# Nanobody variants against Clostridium FliT

The target was the flagellar protein FliT from Clostridium.

Target sequence: MNNEMERYKELSKSMLDALEKEDYDEFDSLLYKRQEIIDSFTENNDSDYFEVLYDKYDIKSIDMKMKRLLRKYIENTKTEIKEYKLKMQSNESYISVKKENINIFSKRV

Starting nanobody, numbered sequentially along the chain: EVQLVESGGGLVQPGGSLRLSCAASGFLFFLYAMSWVRQAPGKGLEWVATISNFDGDTDYVDSVKGRFTISRDNAKKSLYLQMNSLRAEDTAVYYCAAVLEFFRFLGGGFMYRGQGTLVTVSS

Predicted structure:
């Protein structure tokens, strides 16, 4: 449990570092690894415990920095049009899990 | 099992109001951006509104700005859409949807979607 959240925090820091370097492939790879930890807590019915630990480890501050940086990159380049013009992504192999994928936010996602 | 269950739809006259609710379970609700999307008869899906999980930022399609208000309650794992000044063109099946914040920014990711609730705006 504590080892998993320490790993979650380290993945989050690595994701921020990848964004600062604009290494989007590395960011995406790390995001999938972080999602595996989320899925593990969900499968074990530990969601309330995850939320307590998420707050305790101050993960929100790291996530907020990443959100602000992504917004800045989108604002600074015309490529944000391609990112906001999201197509439905029916290819579930992107996450390699049995989750429904709905990418219909053509305006703002 | 992930579930998103919409409620609150119905028949309403133009100018009327409805409040939609979505009860979520089976996933870490507080980590997801939540959205309402709608599908009018014979049309494709249209994004309506999104509320962020981190800072509560909201965004709306232009046609509903000033009339619709999206909100969420993470403790109750619930999403809401207050719809005022309803118009005939708002007639649609409304779906609750979830996406992880960072997948949203990269143009991809998994979302959960409910079965929908029908809103009919007619005289």
């Amino acid at each position: 449990m504590n080892n998993e959240m320490e790993r979650y925090k380290e993945l989050s820091k690595s994701m921020l570092d990848a964004l600062e370097k604009e290494d989007y492939d590395e960011f995406d790879s790390l995001l999938y690894k972080r999602q595996e930890i989320i899925d593990s807590f969900t499968e074990n019915n530990d969601s309330d415990y995850f939320e307590v630990l998420y707050d305790k480890y101050d993960i929100k501050s790291i996530d907020m920095k990443m959100k602000r940086l992504l917004r800045k990159y989108i604002e600074n380049t015309k490529t944000e049009i391609k990112e906001y013009k999201l197509k439905m992504q029916s290819n579930e192999s992107y996450i390699s899990v049995k989750k429904e994928n709905i990418n219909i936010f053509s305006k703002r996602v | 099992e992930v579930q998103l269950v919409e409620s609150g739809g119905g028949l309403v006259q133009p100018g009327g109001s409805l409040r939609l609710s979505c009860a979520a379970s089976g996933f870490l609700f507080f980590l997801y951006a939540m959205s309402w999307v709608r599908q009018a008869p014979g049309k494709g899906l249209e994004w309506v509104a999104t509320i962020s999980n981190f800072d509560g930022d909201t965004d709306y399609v232009d046609s509903v700005k000033g009339r619709f208000t999206i909100s969420r309650d993470n403790a109750k794992k619930s999403l809401y859409l207050q719809m005022n000044s309803l118009r005939a063109e708002d007639t649609a099946v409304y779906y609750c949807a979830a996406v992880l914040e960072f997948f949203r920014f990269l143009g991809g990711g998994f979302m959960y979607r409910g079965q929908g609730t029908l809103v009919t705006v007619s005289s």

All structures and binding effects described here were computed, and none should be taken as an experimental measurement.

## 1. F30Q and F103T

The F30Q and F103T pair was flagged for a predicted loss of affinity relative to the start, which remained the working design. Phe30 in CDR1 had rested against the target's Phe50, Glu51 and Tyr54, and Phe103 in CDR3 against its Leu31 and Tyr32. The mutant could not be placed reliably, so its contacts were unknown. Trading two aromatic rings for polar groups probably cost hydrophobic burial, though either swap could have been responsible.

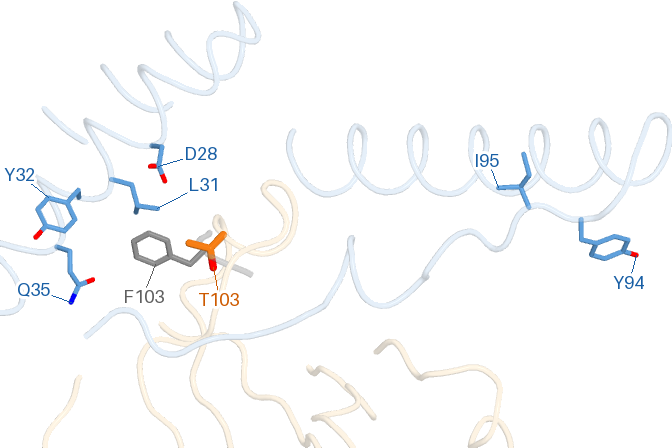
F103T near target Leu31 and Tyr32, with the old side chain gray, the new one orange and target residues blue. Dashes in these pictures mark polar contacts in a single prediction; the text counts only contacts that most of the models share.

## 2. G26S and D59Q

Compared with the working design, G26S with D59Q came out equivalent in predicted binding and was not kept. The binder's Gly26 had grazed target Thr42, and serine added only glancing contacts with Asn45 and Ser47. Binder position 59 exchanged a faint contact with target Arg108 for one with Lys85. Both sites looked peripheral.

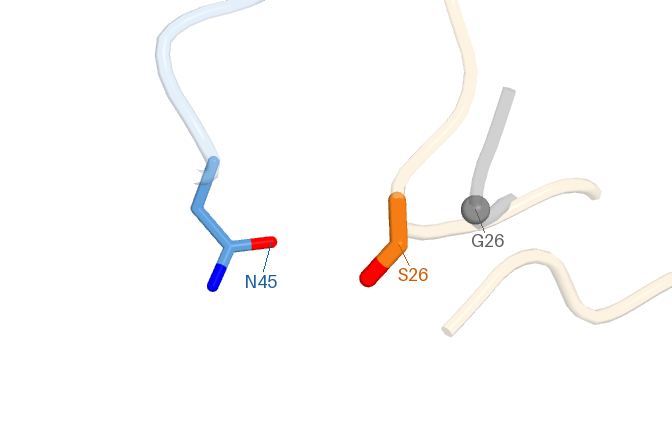
G26S beside target Asn45.

## 3. F105L

With F105L, the binder was predicted to bind far more avidly, and this mutant became the working design. Leucine lay against target Leu70, just as phenylalanine had, but the pose shifted and the binder's Glu101 settled against target Lys67. The smaller hydrophobic side chain may have let CDR3 seat better while preserving the greasy contact.

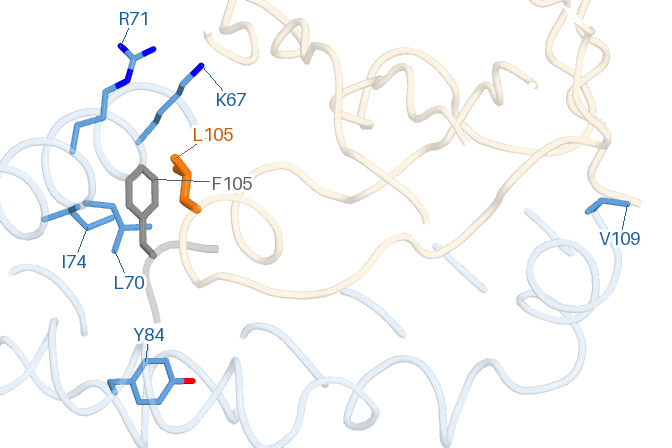
F105L with target Lys67, Leu70, Arg71 and Ile74.

## 4. L28P and D57I

The binder bearing L28P and D57I was modelled as sticking better than the working design, and both swaps were carried forward. Pro28 kept leucine's contacts with target Ile38, Ser47 and Phe50, possibly while stiffening CDR1. Ile57 gave up aspartate's salt bridge to target Arg71 and only brushed that residue.

Around target Lys67, a hydrogen bond from the binder's Ser52 gave way to a backbone hydrogen bond with its Asn53, and the binder's Arg104 no longer sat close to that like charge. The gain could not be assigned to either swap.

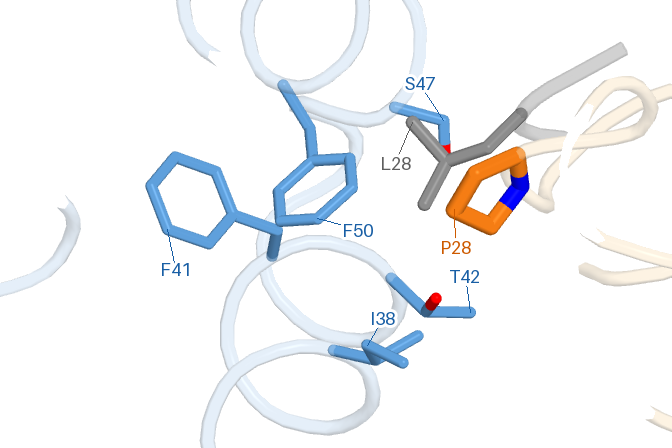
L28P with target Ile38, Ser47 and Phe50.

## 5. E101Y

E101Y made for a far worse predicted binder and was dropped. The binder's Glu101 had lain along target Lys67 and formed salt bridges with both Lys67 and Arg71. No trustworthy pose emerged for the tyrosine mutant, but removing a negative charge from between two basic side chains was a likely cause.

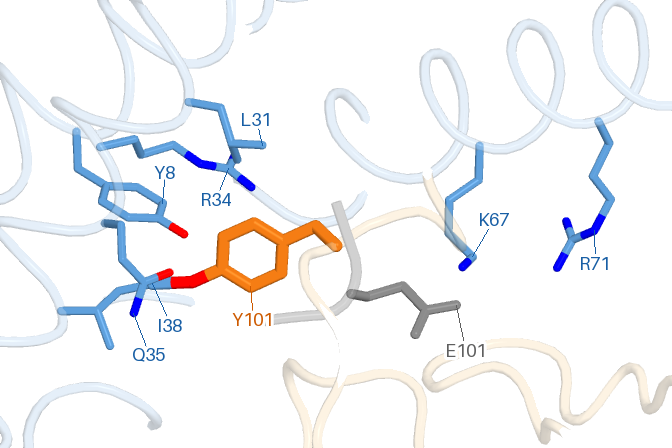
E101Y with target residues including Lys67 and Arg71.

## 6. P28L and R104A

P28L with R104A registered as a predicted affinity loss and was set aside. Leu28 touched the same target residues as proline, while Ala104 removed a close approach to the like-charged target Arg71 and made no lasting contact. That relief might have been expected to help, but the shifted pose lost several interactions, including the salt bridge from binder Lys77 to target Asp48.

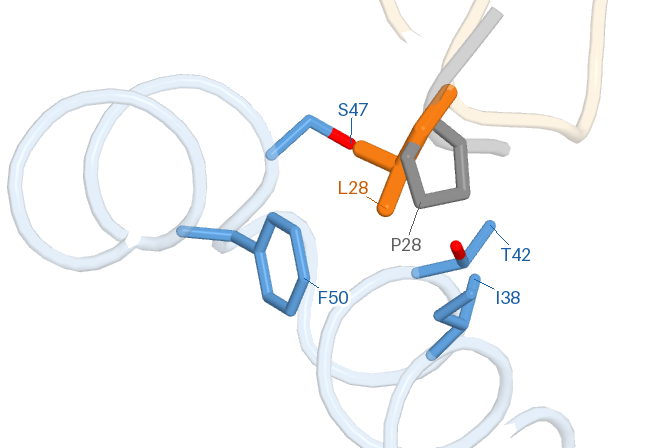
P28L with target Ile38, Thr42, Ser47 and Phe50.

## 7. F103R

Set against the working design, F103R was about equal in computed binding, and phenylalanine stayed. Its ring had leaned on target Leu31, which arginine only skimmed. That contact apparently contributed little in this background, or the shift in pose compensated for it.

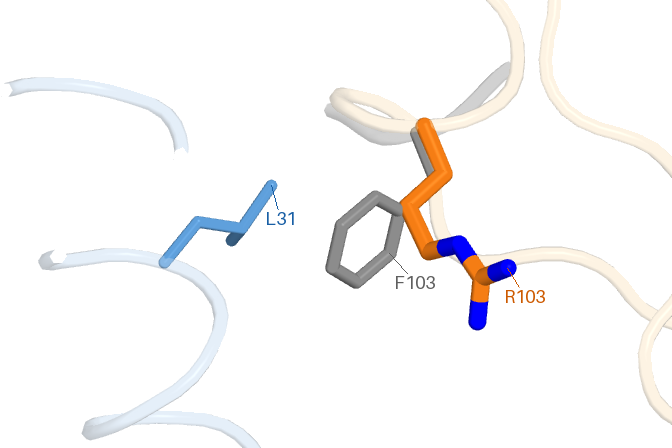
F103R beside target Leu31, with the old binder laid onto the new pose.

## 8. E101W and F102T

With E101W and F102T, the binder was expected to bind far less avidly, and neither swap was kept. Trp101 lay against target Lys67 and Leu70 but could not replace glutamate's salt bridges. Phe102 had nestled among target Phe27, Leu31, Asp63, Met66 and Lys67, whereas threonine merely grazed Asp28, Leu31 and Tyr32. Charge pairing and hydrophobic packing were lost together, so their shares could not be separated.

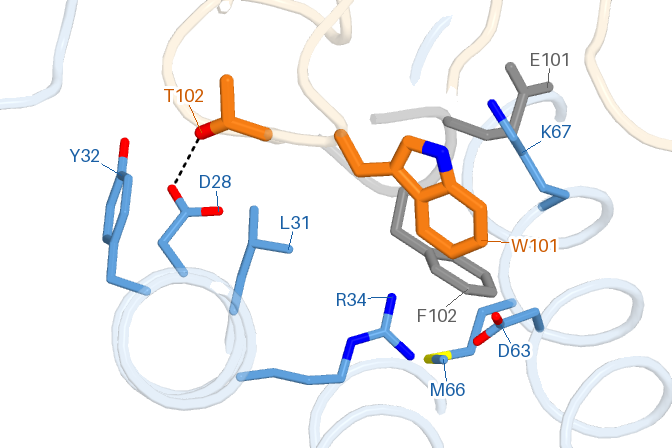
E101W and F102T near target Leu31, Met66 and Lys67, with the old binder laid onto the new pose.

## 9. F30L

The F30L mutant was predicted to stick less well than the working design and was discarded. Phe30 had spanned target Phe50, Glu51 and Tyr54. Leucine kept only Glu51, which gained backbone hydrogen bonds to binder residues 29 and 30 and a salt bridge to binder Lys77. These polar additions apparently did not repay the lost contact with two aromatic rings.

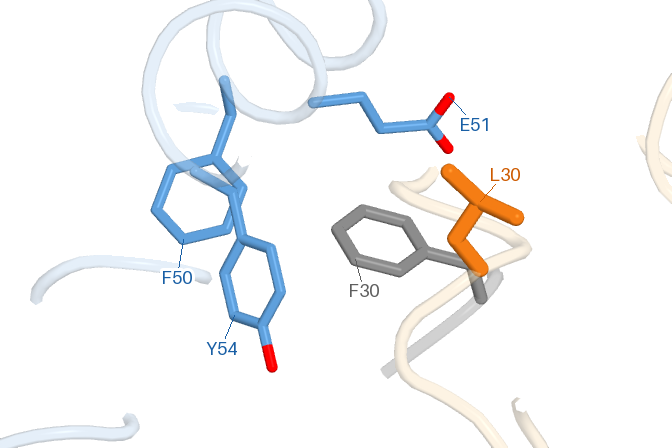
F30L with target Phe50, Glu51 and Tyr54.

## 10. F27N

F27N gave a worse binder in the prediction and was not adopted. Like the binder's Phe27, asparagine made only light contact with target Thr42 and Ser47, and binder Gly26 even gained a backbone hydrogen bond to Ser47. The contacts did not explain the loss; perhaps the ring supported the shape of CDR1.

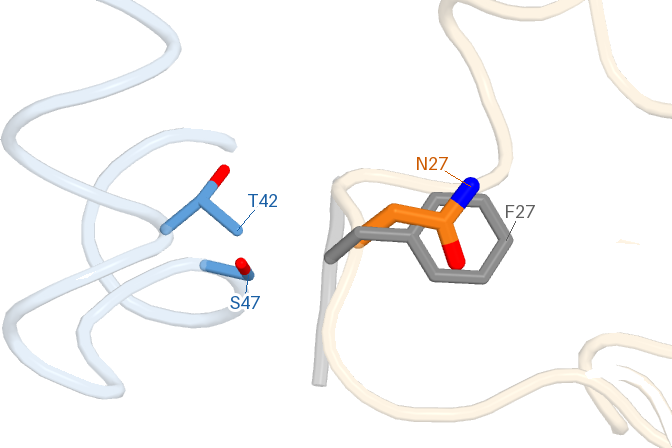
F27N with target Thr42 and Ser47.

## 11. F27K

F27K was flagged for a large predicted drop in affinity, so phenylalanine stayed. Where the ring had hardly met the target, lysine formed a salt bridge with its Asp39 and rested on Thr42. An exposed salt bridge often yields little, because both charges must shed water, and this one may not have offset a disturbance to the loop.

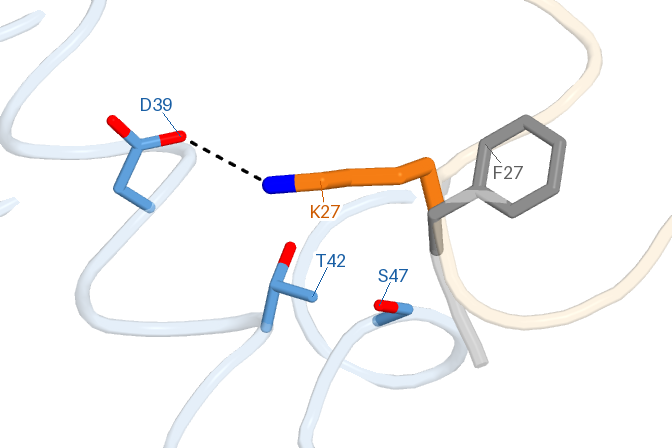
F27K with target Asp39, Thr42 and Ser47.

## 12. I57D and R104A

Relative to the working design, I57D with R104A came out far worse in modelled binding and was dropped. Asp57 regained its salt bridge to target Arg71, and Ala104 removed the positive charge near it, both seemingly helpful. The pose shifted, however, and binder Phe54 lost target Tyr54 while gaining Asp63. Both mutants containing R104A fared badly, hinting that the arginine had a role its contacts did not reveal, but it was never swapped alone.

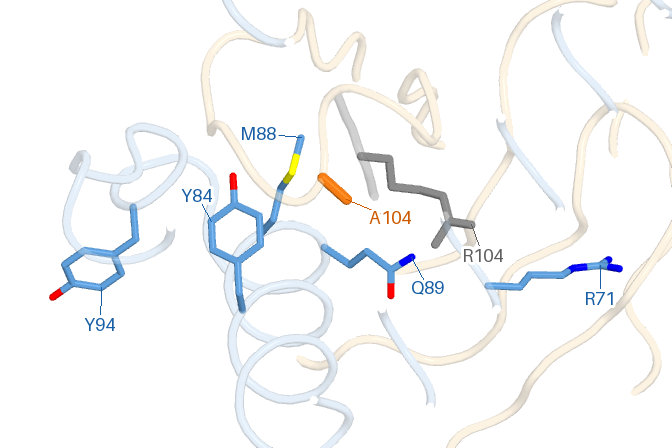
R104A with target Arg71, Tyr84 and Met88.

## 13. F102G

With F102G, the binder was predicted to hold the target far less avidly, and the swap was rejected. Of the ring's broad contacts with target Phe27, Leu31, Asp63, Met66 and Lys67, only a trace at Phe27 remained. The binder's Leu105 also left target Leu70, and its Asp55 lost the salt bridge to Lys67. This single swap suggested that Phe102 anchored the surrounding interface, although glycine's flexibility may have added to the damage.

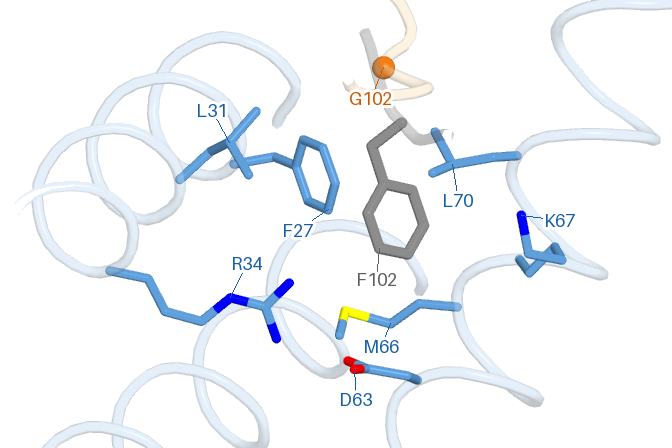
F102G among target Phe27, Leu31, Asp63, Met66 and Lys67.

## 14. V99F and L106T

V99F and L106T made for a much poorer predicted binder and were left behind. Neither valine nor phenylalanine at binder position 99 held a steady target contact. Leu106 had sat against target Phe27 and Leu70, while threonine only brushed Asp28. Losing that hydrophobic contact was a plausible cause, but added bulk at 99 could also have distorted CDR3.

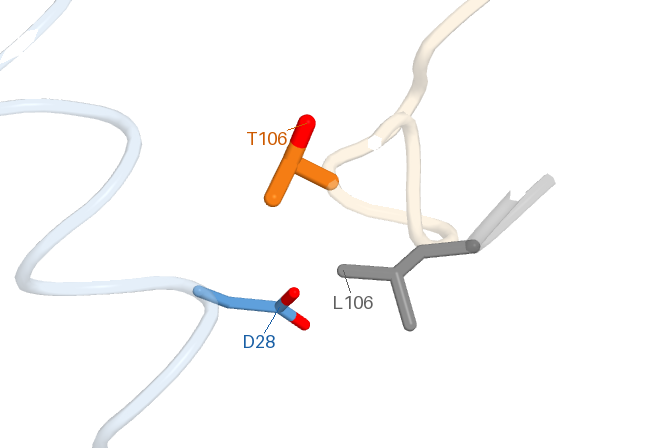
L106T beside target Asp28, with the old binder laid onto the new pose.

## 15. F27H

F27H registered as a loss of computed affinity and was not kept. Histidine skimmed target Thr42 and Ser47 as phenylalanine had, so the contacts offered no explanation. Since asparagine, lysine and histidine all fell short, binder position 27 seemed to need hydrophobic character, perhaps for packing within the nanobody.

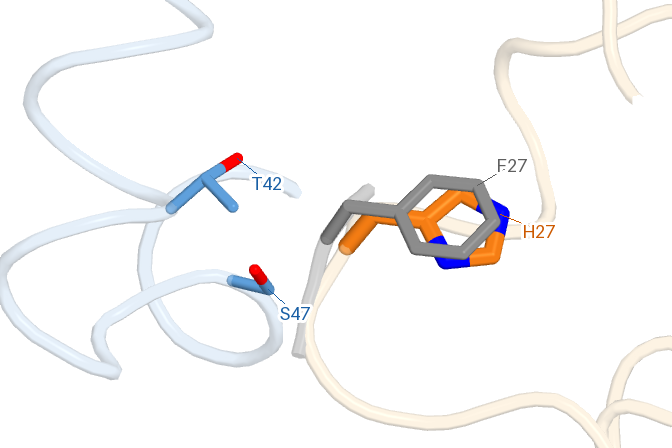
F27H with target Thr42 and Ser47.

## 16. F54I and D55S

Beside the working design, F54I with D55S was far worse in predicted binding and was discarded. In CDR2, Phe54 had lain against target Tyr54, Lys60 and Met64, and Asp55 had paired with target Lys67. The mutant's placement was too uncertain to read contacts from. The cost could have come from losing the ring, the charge or both.

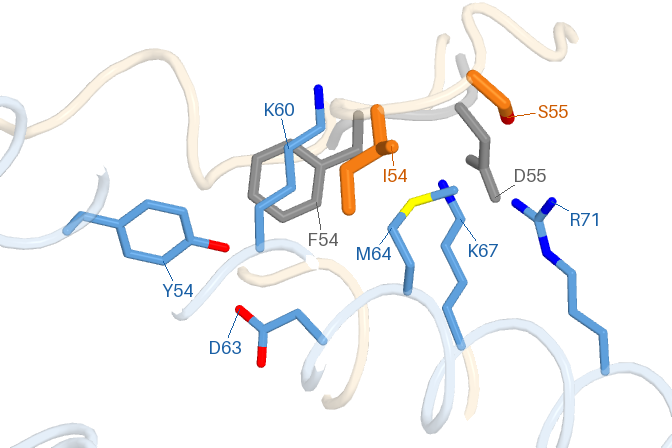
F54I and D55S with target Tyr54, Lys60, Met64 and Lys67.

## 17. G26I and Y32W

With G26I and Y32W, much weaker binding was predicted, and the working design stood. The binder's Gly26 had lightly touched target Thr42 and Ser47, and its Tyr32 had grazed Gln35 and Ile38. Neither larger replacement found a stable contact. Binder Phe27 moved onto target Ile38, Ser47 and Phe50, while binder Pro28 and Leu31 lost contacts there, suggesting that extra bulk had pushed CDR1 out of register.

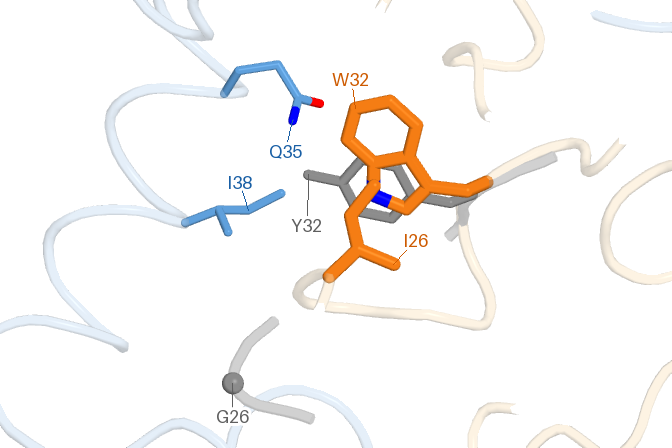
G26I and Y32W with target Gln35 and Ile38.

## 18. L100G and G108R

The binder bearing L100G and G108R was predicted to stick far better and became the working design. Gly100 gave up leucine's contacts with target Gln35 and Ile38. Arg108, where glycine had made no steady contact, formed a salt bridge with target Asp28 and a hydrogen bond with target Tyr32. These new bonds were an attractive explanation, though glycine at 100 may also have let the loop relax.

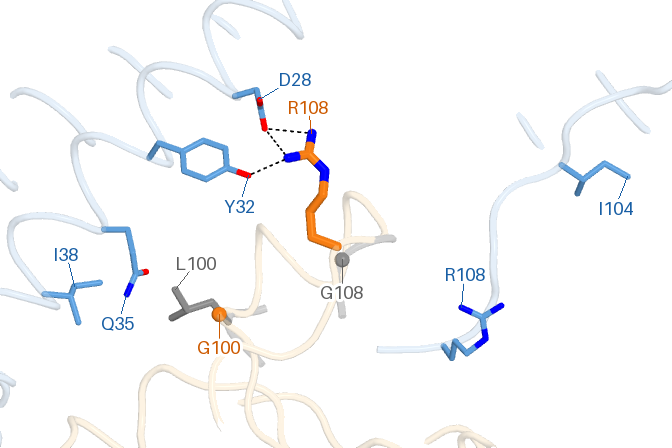
L100G and G108R with target Asp28, Tyr32, Gln35 and Ile38.

## 19. F103L and R108V

F103L with R108V made for a worse modelled binder, and neither was kept. Leu103 retained phenylalanine's contacts with target Leu31 and Tyr32 but lost Gln35. Val108 lost both of arginine's polar bonds and only grazed target Tyr32. This fitted a useful role for the binder's Arg108 without isolating it.

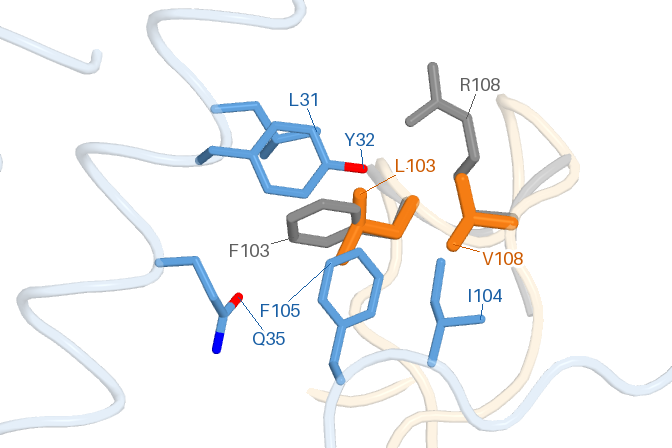
F103L and R108V near target Leu31, Tyr32 and Gln35, with the old binder laid onto the new pose.

## The final design and what FliT favored

The best design overall was mutant 18, which carried L28P, D57I, L100G, F105L and G108R and was predicted to bind far better than the start, with a confidently modelled interface.

Final sequence: EVQLVESGGGLVQPGGSLRLSCAASGFPFFLYAMSWVRQAPGKGLEWVATISNFDGITDYVDSVKGRFTISRDNAKKSLYLQMNSLRAEDTAVYYCAAVGEFFRLLGRGFMYRGQGTLVTVSS

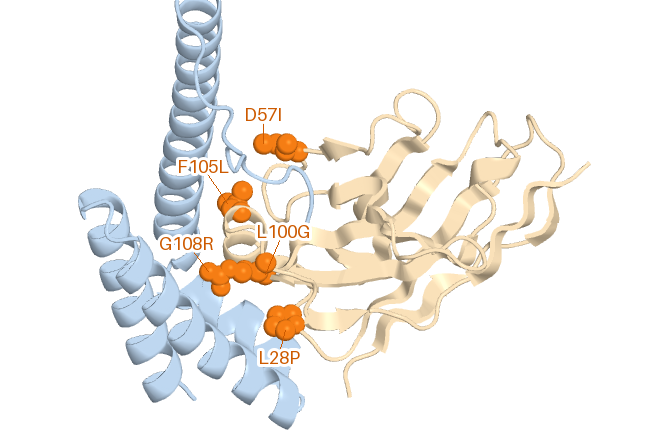
The final complex, with the target pale blue, the binder pale orange and side chains that differ from the start as orange spheres.

The predictions favored a binder that covered two hydrophobic patches on FliT's helices. CDR3 met the patch around target Phe27, Leu31 and Leu70 with a large ring at 102 and leucines at 105 and 106. The other, around target Ile38, Phe50 and Tyr54, took the binder's Pro28 and Leu31 and aromatic rings at 30 and 54. Complementary charges bordered these contacts, with acidic binder residues at 55 and 101 for the target's Lys67 and Arg71 region, and arginine at 108 for its Asp28 and Tyr32.

The predictions disfavored shrinking the binder's Phe30 or Phe102, replacing Glu101 with an aromatic residue, and making position 27 polar. Paired swaps also cautioned against bulking up 26 and 32 or stripping the ring and charge from 54 and 55. An added salt bridge or hydrogen bond did not ensure better predicted binding, and the favored designs kept their aromatic anchors in place.